The target was a putative aspartyl beta-hydroxylase from bacteria.

Target sequence: MNAAFYPLDDFPPLARLADHCALIQREVAALQAPLLDIDRTDKPHQQVHAELDEHLRQGGSYGWLKGWGAAGGNRDWTQYPLLFQDTPLAPALAALPQTLALLQTLDGIKVASLARLAPHSFLSTHRHPEIRAEGLLQMHLTLSAASEANYAYLNVAGQFHQHQAGSAVIFDGSQDHFVVNASQAPRTILYLEFNKARAGR

Starting nanobody (VHH), numbered sequentially along the chain: EVQLLESGGGEVQPGGSLRLSCAASGFNVEYDAMSWYRQAPGKQREWVSVIRKGGRISYAESVKGRFTISRDNAKNTLYLQMSSLRAEDTAVYYCAKIEDSSKFFRIYWGQGTLVTVKP

Predicted starting complex, target first:
Amino acid sequence: MNAAFYPLDDFPPLARLADHCALIQREVAALQAPLLDIDRTDKPHQQVHAELDEHLRQGGSYGWLKGWGAAGGNRDWTQYPLLFQDTPLAPALAALPQTLALLQTLDGIKVASLARLAPHSFLSTHRHPEIRAEGLLQMHLTLSAASEANYAYLNVAGQFHQHQAGSAVIFDGSQDHFVVNASQAPRTILYLEFNKARAGR
Amino acid sequence: EVQLLESGGGEVQPGGSLRLSCAASGFNVEYDAMSWYRQAPGKQREWVSVIRKGGRISYAESVKGRFTISRDNAKNTLYLQMSSLRAEDTAVYYCAKIEDSSKFFRIYWGQGTLVTVKP
């Protein structure tokens, strides 16, 4: 049985990333990006990135994607792609240069994105078997959450982590997990999928 | 006193090759993430390549297969070997050192070296 959560300090480069949370928070707070009519449900990353590239080629703005968990795309669970397979997406680098420079010091990052969960929203219990199959773990670095009456949580295999601004957690999403935001404000995280063996160096 | 000094830029025909160098002083290139960026006139700065503390390398899609980043720790120098150059590669190329200690983050930039690929 693998652990649901892993100590952040077992991954010193990720602990250093979390130490720069305030810099990331400032860049993300200044981000002004639209919600796009691009639904990432059941699409490989390369297809989603190709759709984004075509949208930009036609003069559109880079922005948030609709997530999964609702028919036609989930407007309450949105993602802003930053980096794939250690390679920044060019519009994200232009919008968040210091955040992307930080991410580029890391090795073995399969996915980095901003992920936003609207007030009064949740994603039901699910699992990502590819996490274990590919030797990955996931990280949430909470950038913003309700300042008062904060009821935003991740649960992995029955264990809770509260999303508090500045907090970080590493977890195994191949096990059952869910997220909830019962707060009055949105909750935004920096989300990573990373190679367990490479990112601890 | 971190210093980064780029050299090796110039004019080249399409399909040609150049090697850029970045001589470093005040630190060892081996111990930090080192990167190349570029900026064409009137455009935003664009990431090109990174070599990380552990030696792992990544490239922007636009240059993958054509550019090679490397470092010579004995000479304390970072390199960018560019081949199959295209007009869109015309830019000022910048060497960067990315320092990310536990409570300190800084990007150190060189002055840049101009690469012009003739139409």
């Amino acid at each position: 049985m693998n652990a649901a959560f892993y100590p952040l300090d077992d991954f010193p480069p990720l602990a250093r990333l979390a130490d720069h949370c305030a810099l990331i928070q400032r860049e993300v707070a200044a981000l002004q990006a639209p919600l796009l009519d691009i639904d990432r449900t059941d699409k490989p990353h390369q297809q989603v990135h190709a759709e984004l590239d075509e949208h930009l080629r036609q003069g559109g703005s880079y922005g948030w994607l609709k997530g999964w968990g609702a028919a036609g795309g989930n407007r309450d669970w949105t993602q802003y792609p930053l980096l794939f397979q250690d390679t920044p997406l060019a519009p994200a680098l232009a919008a968040l240069p210091q955040t992307l420079a930080l991410l580029q010091t890391l090795d073995g990052i399969k996915v980095a994105s901003l992920a936003r969960l609207a007030p009064h929203s949740f994603l039901s219990t699910h699992r990502h078997p590819e996490i274990r199959a590919e030797g990955l773990l996931q990280m949430h670095l909470t950038l913003s959450a309700a300042s008062e009456a904060n009821y935003a949580y991740l649960n992995v295999a029955g264990q809770f982590h509260q999303h508090q601004a500045g907090s970080a957690v590493i977890f195994d999403g191949s096990q059952d997990h869910f997220v909830v935001n019962a707060s009055q404000a949105p909750r935004t995280i920096l989300y990573l999928e990373f190679n367990k063996a490479r990112a601890g160096r | 006193e971190v210093q980064l000094l780029e050299s090796g830029g110039g004019e080249v025909q399409p399909g040609g090759s150049l090697r850029l160098s970045c001589a470093a002083s005040g630190f060892n290139v081996e111990y930090d993430a080192m990167s190349w960026y570029r900026q064409a006139p009137g455009k935003q700065r664009e990431w090109v390549s990174v070599i990380r503390k552990g030696g792992r390398i990544s490239y922007a899609e636009s240059v993958k297969g054509r550019f090679t980043i490397s470092r010579d720790n004995a000479k304390n120098t970072l390199y960018l070997q560019m081949s199959s150059l295209r007009a869109e590669d015309t830019a000022v190329y910048y060497c960067a050192k990315i320092e990310d200690s536990s409570k300190f983050f800084r990007i150190y930039w060189g002055q840049g070296t101009l690469v012009t690929v003739k139409p």

All structures and binding effects described here were inferred by computation, not observed in experiments.

## Mutant 1: S102A

The CDR3 mutation S102A left predicted binding essentially unchanged. The serine had only grazed target R16, D19 and H20, and the alanine grazed H20 alone, while binder F105 stopped packing against that histidine. The serine hydroxyl seemed to contribute little. The starting design remained the parent, the best design so far and the basis for the next comparison.

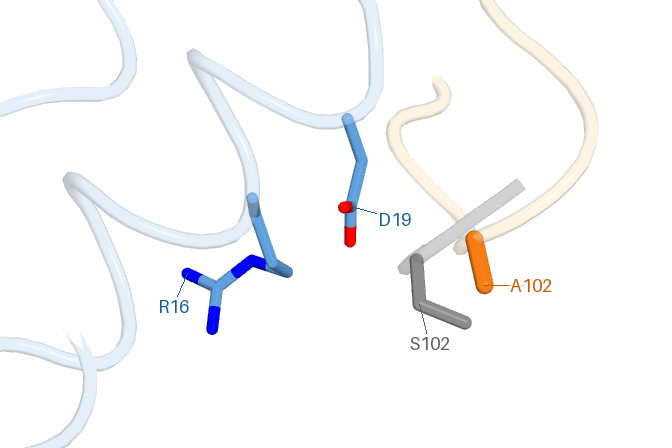
S102A near target R16 and D19, with the old side chain in gray, the new one in orange and target residues in blue. These views use one predicted model apiece and draw its polar contacts as dashes; a bond that most other predictions lack is treated as absent in the text.

## Mutant 2: F105P

With F105P in CDR3, the nanobody ranked about level with the parent, which was kept. The phenylalanine had lain against target H20, L23, Q98, A101 and L102, all in helices. Proline retained only the leucines, and binder R52, R56 and S101 also lost some contact. This tolerance suggested that nonpolar contact with the leucines mattered more than the aromatic ring itself.

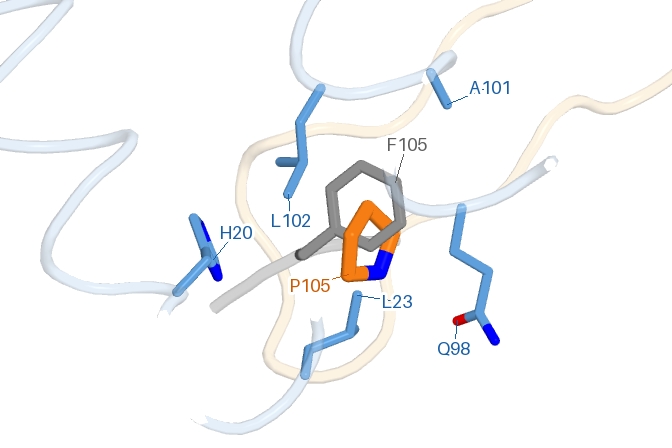
F105P with target H20, L23, Q98, A101 and L102.

## Mutant 3: R52N

R52N, in CDR2, was predicted to bind worse and was dropped. The arginine had formed a salt bridge with target D86 and hydrogen bonds to the backbone of D86, Q104 and L106. The mutant could not be placed reliably on the target, but asparagine was probably too short to span those partners.

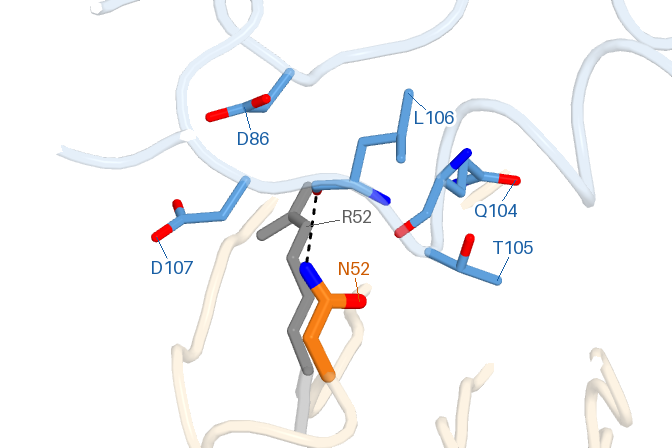
R52N with target D86 and Q104 through D107.

## Mutant 4: R56G

The CDR2 mutation R56G improved predicted binding, and this mutant became the parent. The arginine had made a salt bridge with target D107 but also sat close to the positively charged target R198 and R201. Glycine merely brushed D107. Relief of repulsion may have outweighed the lost pairing, since the value of a salt bridge depends on the charges around it.

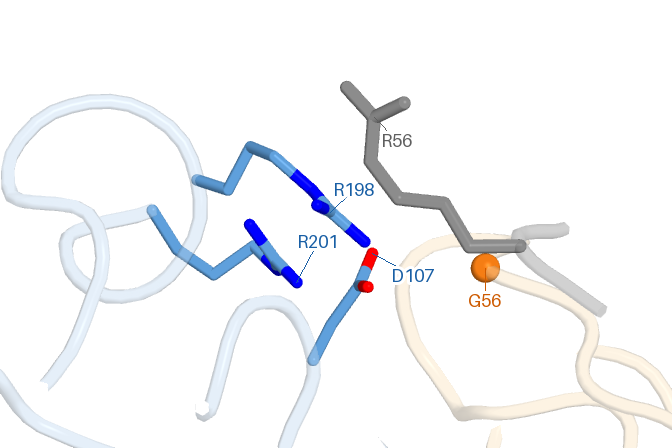
R56G with target D107, R198 and R201.

## Mutant 5: S58R

The predicted effect of S58R in CDR2 was strongly negative, so serine stayed. It had lightly touched target D86, and the mutant gave no dependable model of the complex. A nearby acid can make arginine look attractive, but there may have been too little room for so long a side chain.

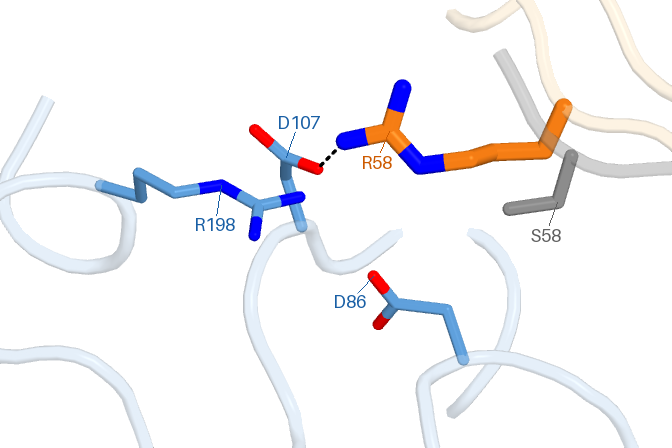
S58R with target D86, D107 and R198.

## Mutant 6: D32Y

D32Y, in CDR1, ranked higher and was carried forward alongside R56G. Neither aspartate nor tyrosine made persistent contact with the target, so direct interactions did not explain the gain. Elsewhere, binder W47 gained packing against target L93, and binder I98 against target A101, which hinted at an indirect effect on how the nanobody was seated.

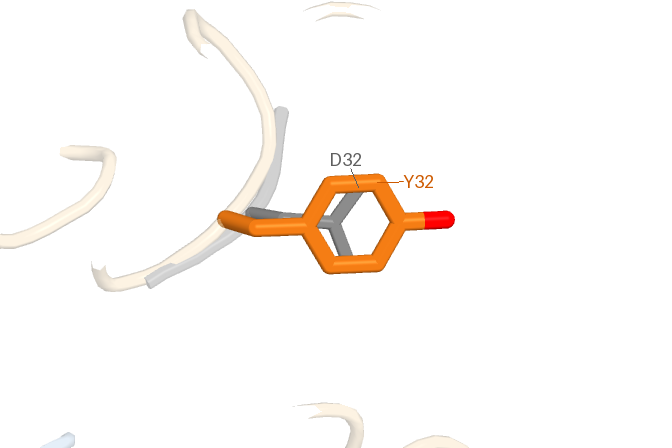
D32Y, with no target residue near enough to be drawn.

## Mutant 7: R52V

Predicted binding was reduced by R52V in CDR2, and the parent was retained. Its arginine rested against target D86, T105 and D107 and hydrogen-bonded to the backbone of Q104 and L106. Valine still packed against T105 and D107, but its side chain could neither reach D86 nor donate hydrogen bonds, a likely source of the loss.

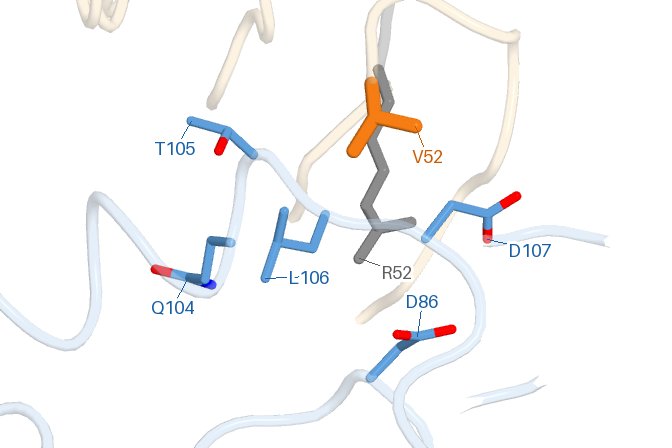
R52V with target D86 and Q104 through D107.

## Mutant 8: R52S

R52S ranked lower than the parent and was set aside. Serine formed a hydrogen bond with target D107 but gave up the arginine's packing and its bonds to the target backbone. Polarity alone was apparently no substitute for reach.

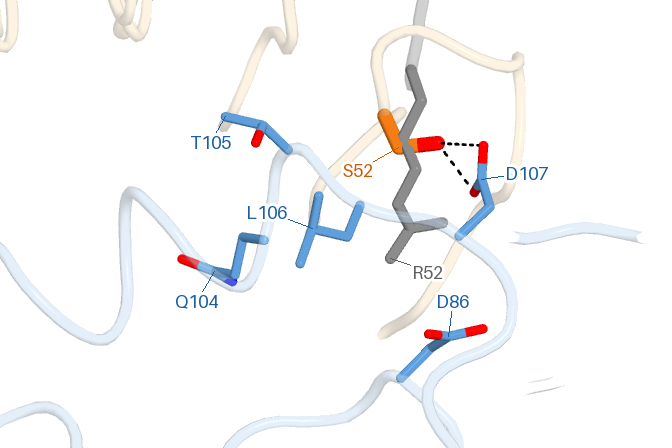
R52S with target D86 and Q104 through D107.

## Mutant 9: F105S

The CDR3 mutant F105S was predicted to bind far worse and was discarded. In the parent, phenylalanine covered target L23, Q98, A101 and L102; with serine, no trustworthy binding arrangement emerged. Given that proline had been tolerated in an earlier parent, the loss of nonpolar character seemed a better explanation than the loss of aromaticity.

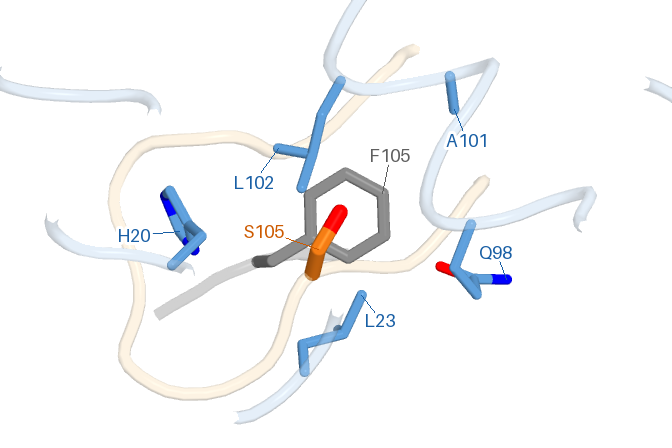
F105S with target H20, L23, Q98, A101 and L102.

## Mutant 10: F105T

F105T sharply reduced predicted binding, so phenylalanine was kept. The modelled complex was too uncertain for new contacts to be read. Threonine's extra methyl group, relative to serine, presumably could not make up for bringing a small polar residue to the patch around target L23 and L102.

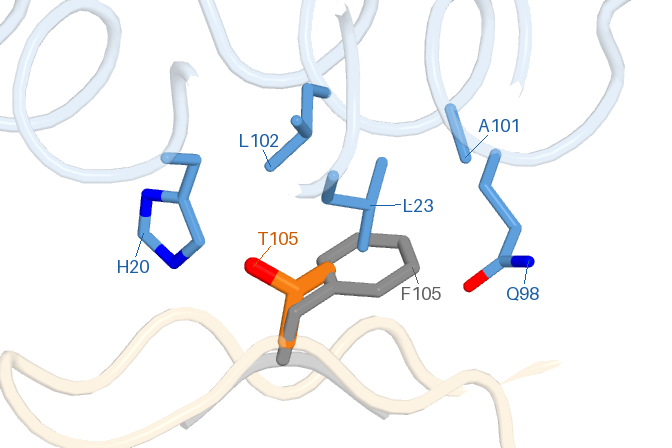
F105T with target H20, L23, Q98, A101 and L102.

## Mutant 11: R52Y

In CDR2, R52Y had a large negative predicted effect and was not adopted. The mutant's position on the target was unresolved. Although large and capable of hydrogen bonding, the rigid tyrosine probably could not mimic the flexible arginine's approach to the backbone of target Q104 and L106.

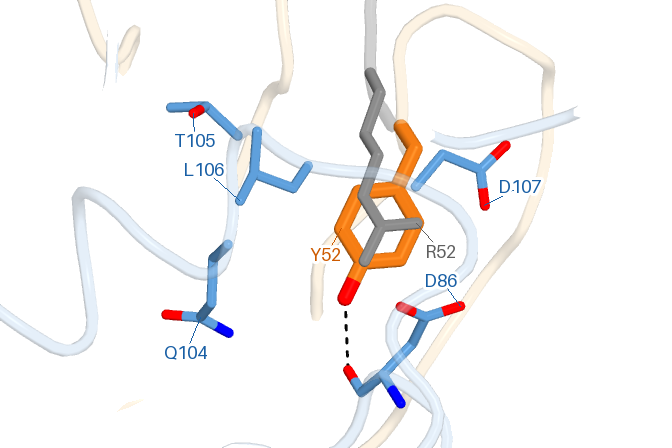
R52Y with target D86 and Q104 through D107.

## Mutant 12: S58K

The CDR2 mutant S58K ranked far lower and went no further. Serine had skimmed target D86, whereas lysine, like arginine before it, yielded no reliable complex. Both results pointed to a site unsuited to long, positive side chains, whether through crowding or through repulsion from nearby target R198.

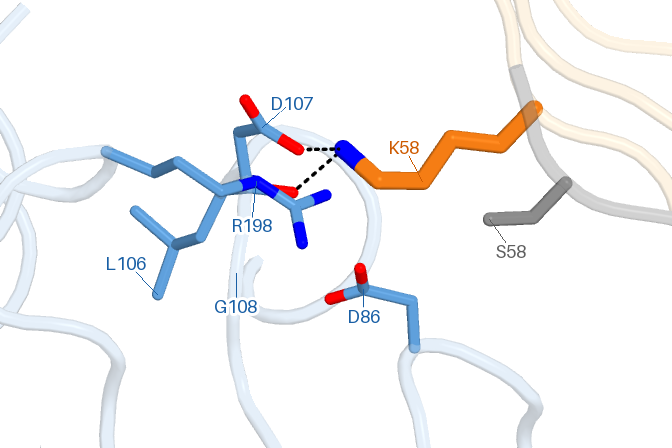
S58K with target D86, L106, D107, G108 and R198.

## Mutant 13: D100V

D100V, in CDR3, was predicted to bind better and joined R56G and D32Y in the parent. Aspartate had packed against target T105 and hydrogen-bonded to it. Valine gave up that bond but extended the packing to target L102, plausibly a better match for this partly nonpolar helix face.

The surroundings shifted too. The backbone of binder F104 gained a hydrogen bond to target H20, and binder K53 no longer sat near the like-charged target R16, although binder I98 lost its packing against target A101.

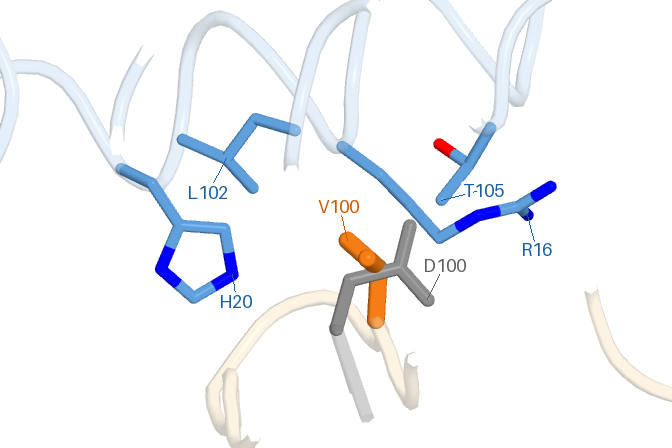
D100V with target R16, H20, L102 and T105.

## Mutant 14: I98W

Predicted binding was greatly reduced by I98W in CDR3, and isoleucine stayed. It had packed against target T105, while tryptophan also reached Q104. However, binder Y37 lost its hydrogen bond to target Q104, binder F105 came away from target L23 and Q98, and binder K53 again approached target R16. The bulky ring appeared to gain its own contact by displacing its neighbors.

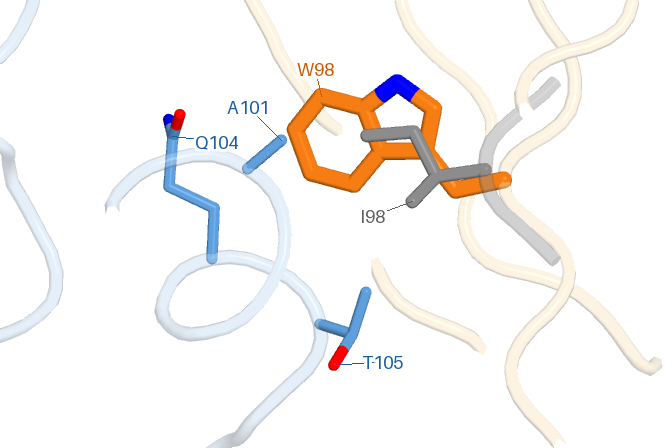
I98W with target A101, Q104 and T105.

## Mutant 15: R52Y

Made in the parent that now carried D100V, R52Y ranked far lower and was rejected. Arginine had hydrogen-bonded to the backbone of target D86, Q104 and L106. Tyrosine lay against T105, L106 and D107 but preserved only the bond to L106. Binder A33 and W47 also lost packing against target T105 and L93, respectively, suggesting that the ring both thinned the polar network and unsettled the fit.

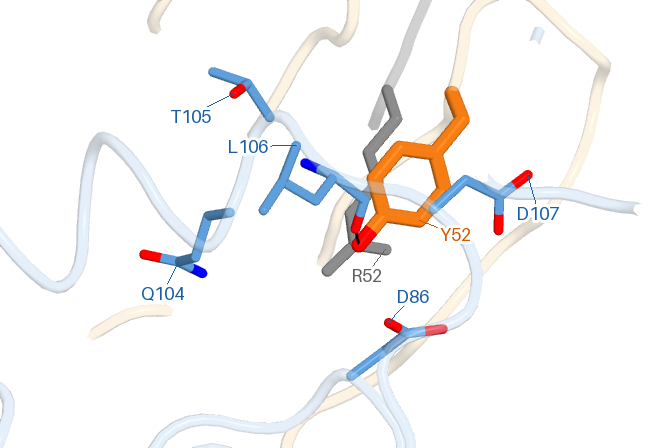
R52Y with target D86 and Q104 through D107.

## Mutant 16: Y59T

The predicted effect of Y59T in CDR2 was roughly neutral, and the parent stood. Tyrosine and threonine each made only glancing contact with target T87, consistent with a peripheral position where the ring added little.

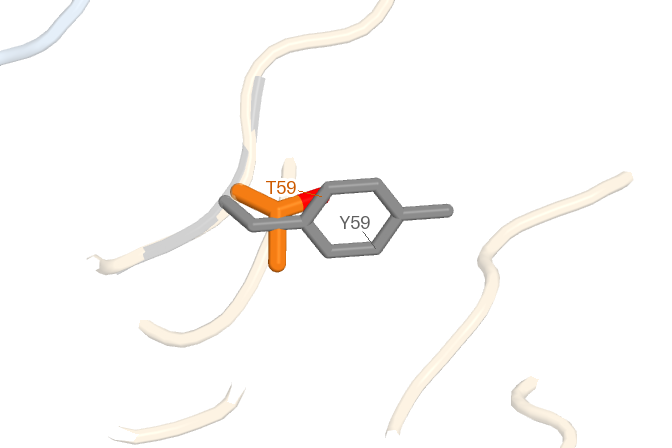
Y59T, with no target residue near enough to be drawn.

## The best design and what the predictions favored

Mutant 13, carrying D32Y, R56G and D100V, ranked highest overall. It was predicted to bind far better than the starting design, and its interface was modelled with confidence.

Final sequence: EVQLLESGGGEVQPGGSLRLSCAASGFNVEYYAMSWYRQAPGKQREWVSVIRKGGGISYAESVKGRFTISRDNAKNTLYLQMSSLRAEDTAVYYCAKIEVSSKFFRIYWGQGTLVTVKP

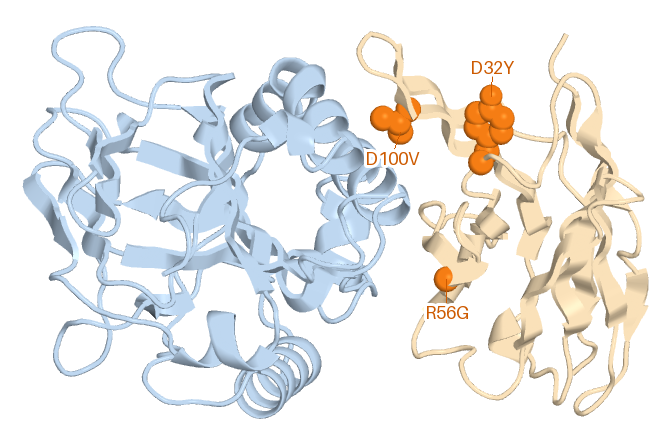
The final complex, with the target in pale blue, the binder in pale orange and side chains that differ from the start as orange spheres.

Against the target's helices, the predictions favored nonpolar CDR3 side chains: phenylalanine at binder position 105 over target L23 and L102, with proline tolerated, valine at 100 against target L102 and T105, and the moderately sized isoleucine at 98. Against the target's loops, they favored arginine at binder position 52, reaching the backbone of D86, Q104 and L106, and a small serine at 58, which hydrogen-bonded to the target D86 backbone in the final model. Glycine was preferred to arginine at binder position 56, and tyrosine to aspartate at 32, the latter for no clear structural reason.

Other binder residues supported the modelled interface but were never varied. Framework W47 lay across target T87, P88, L93 and Q104, and framework Y37 hydrogen-bonded to target Q104, while binder A33 and I107 met target T105 and A101, respectively.

On the binder, the predictions argued against replacing R52, and against small polar residues at 105, a bulky ring at 98, and long, positively charged side chains at 56 or 58.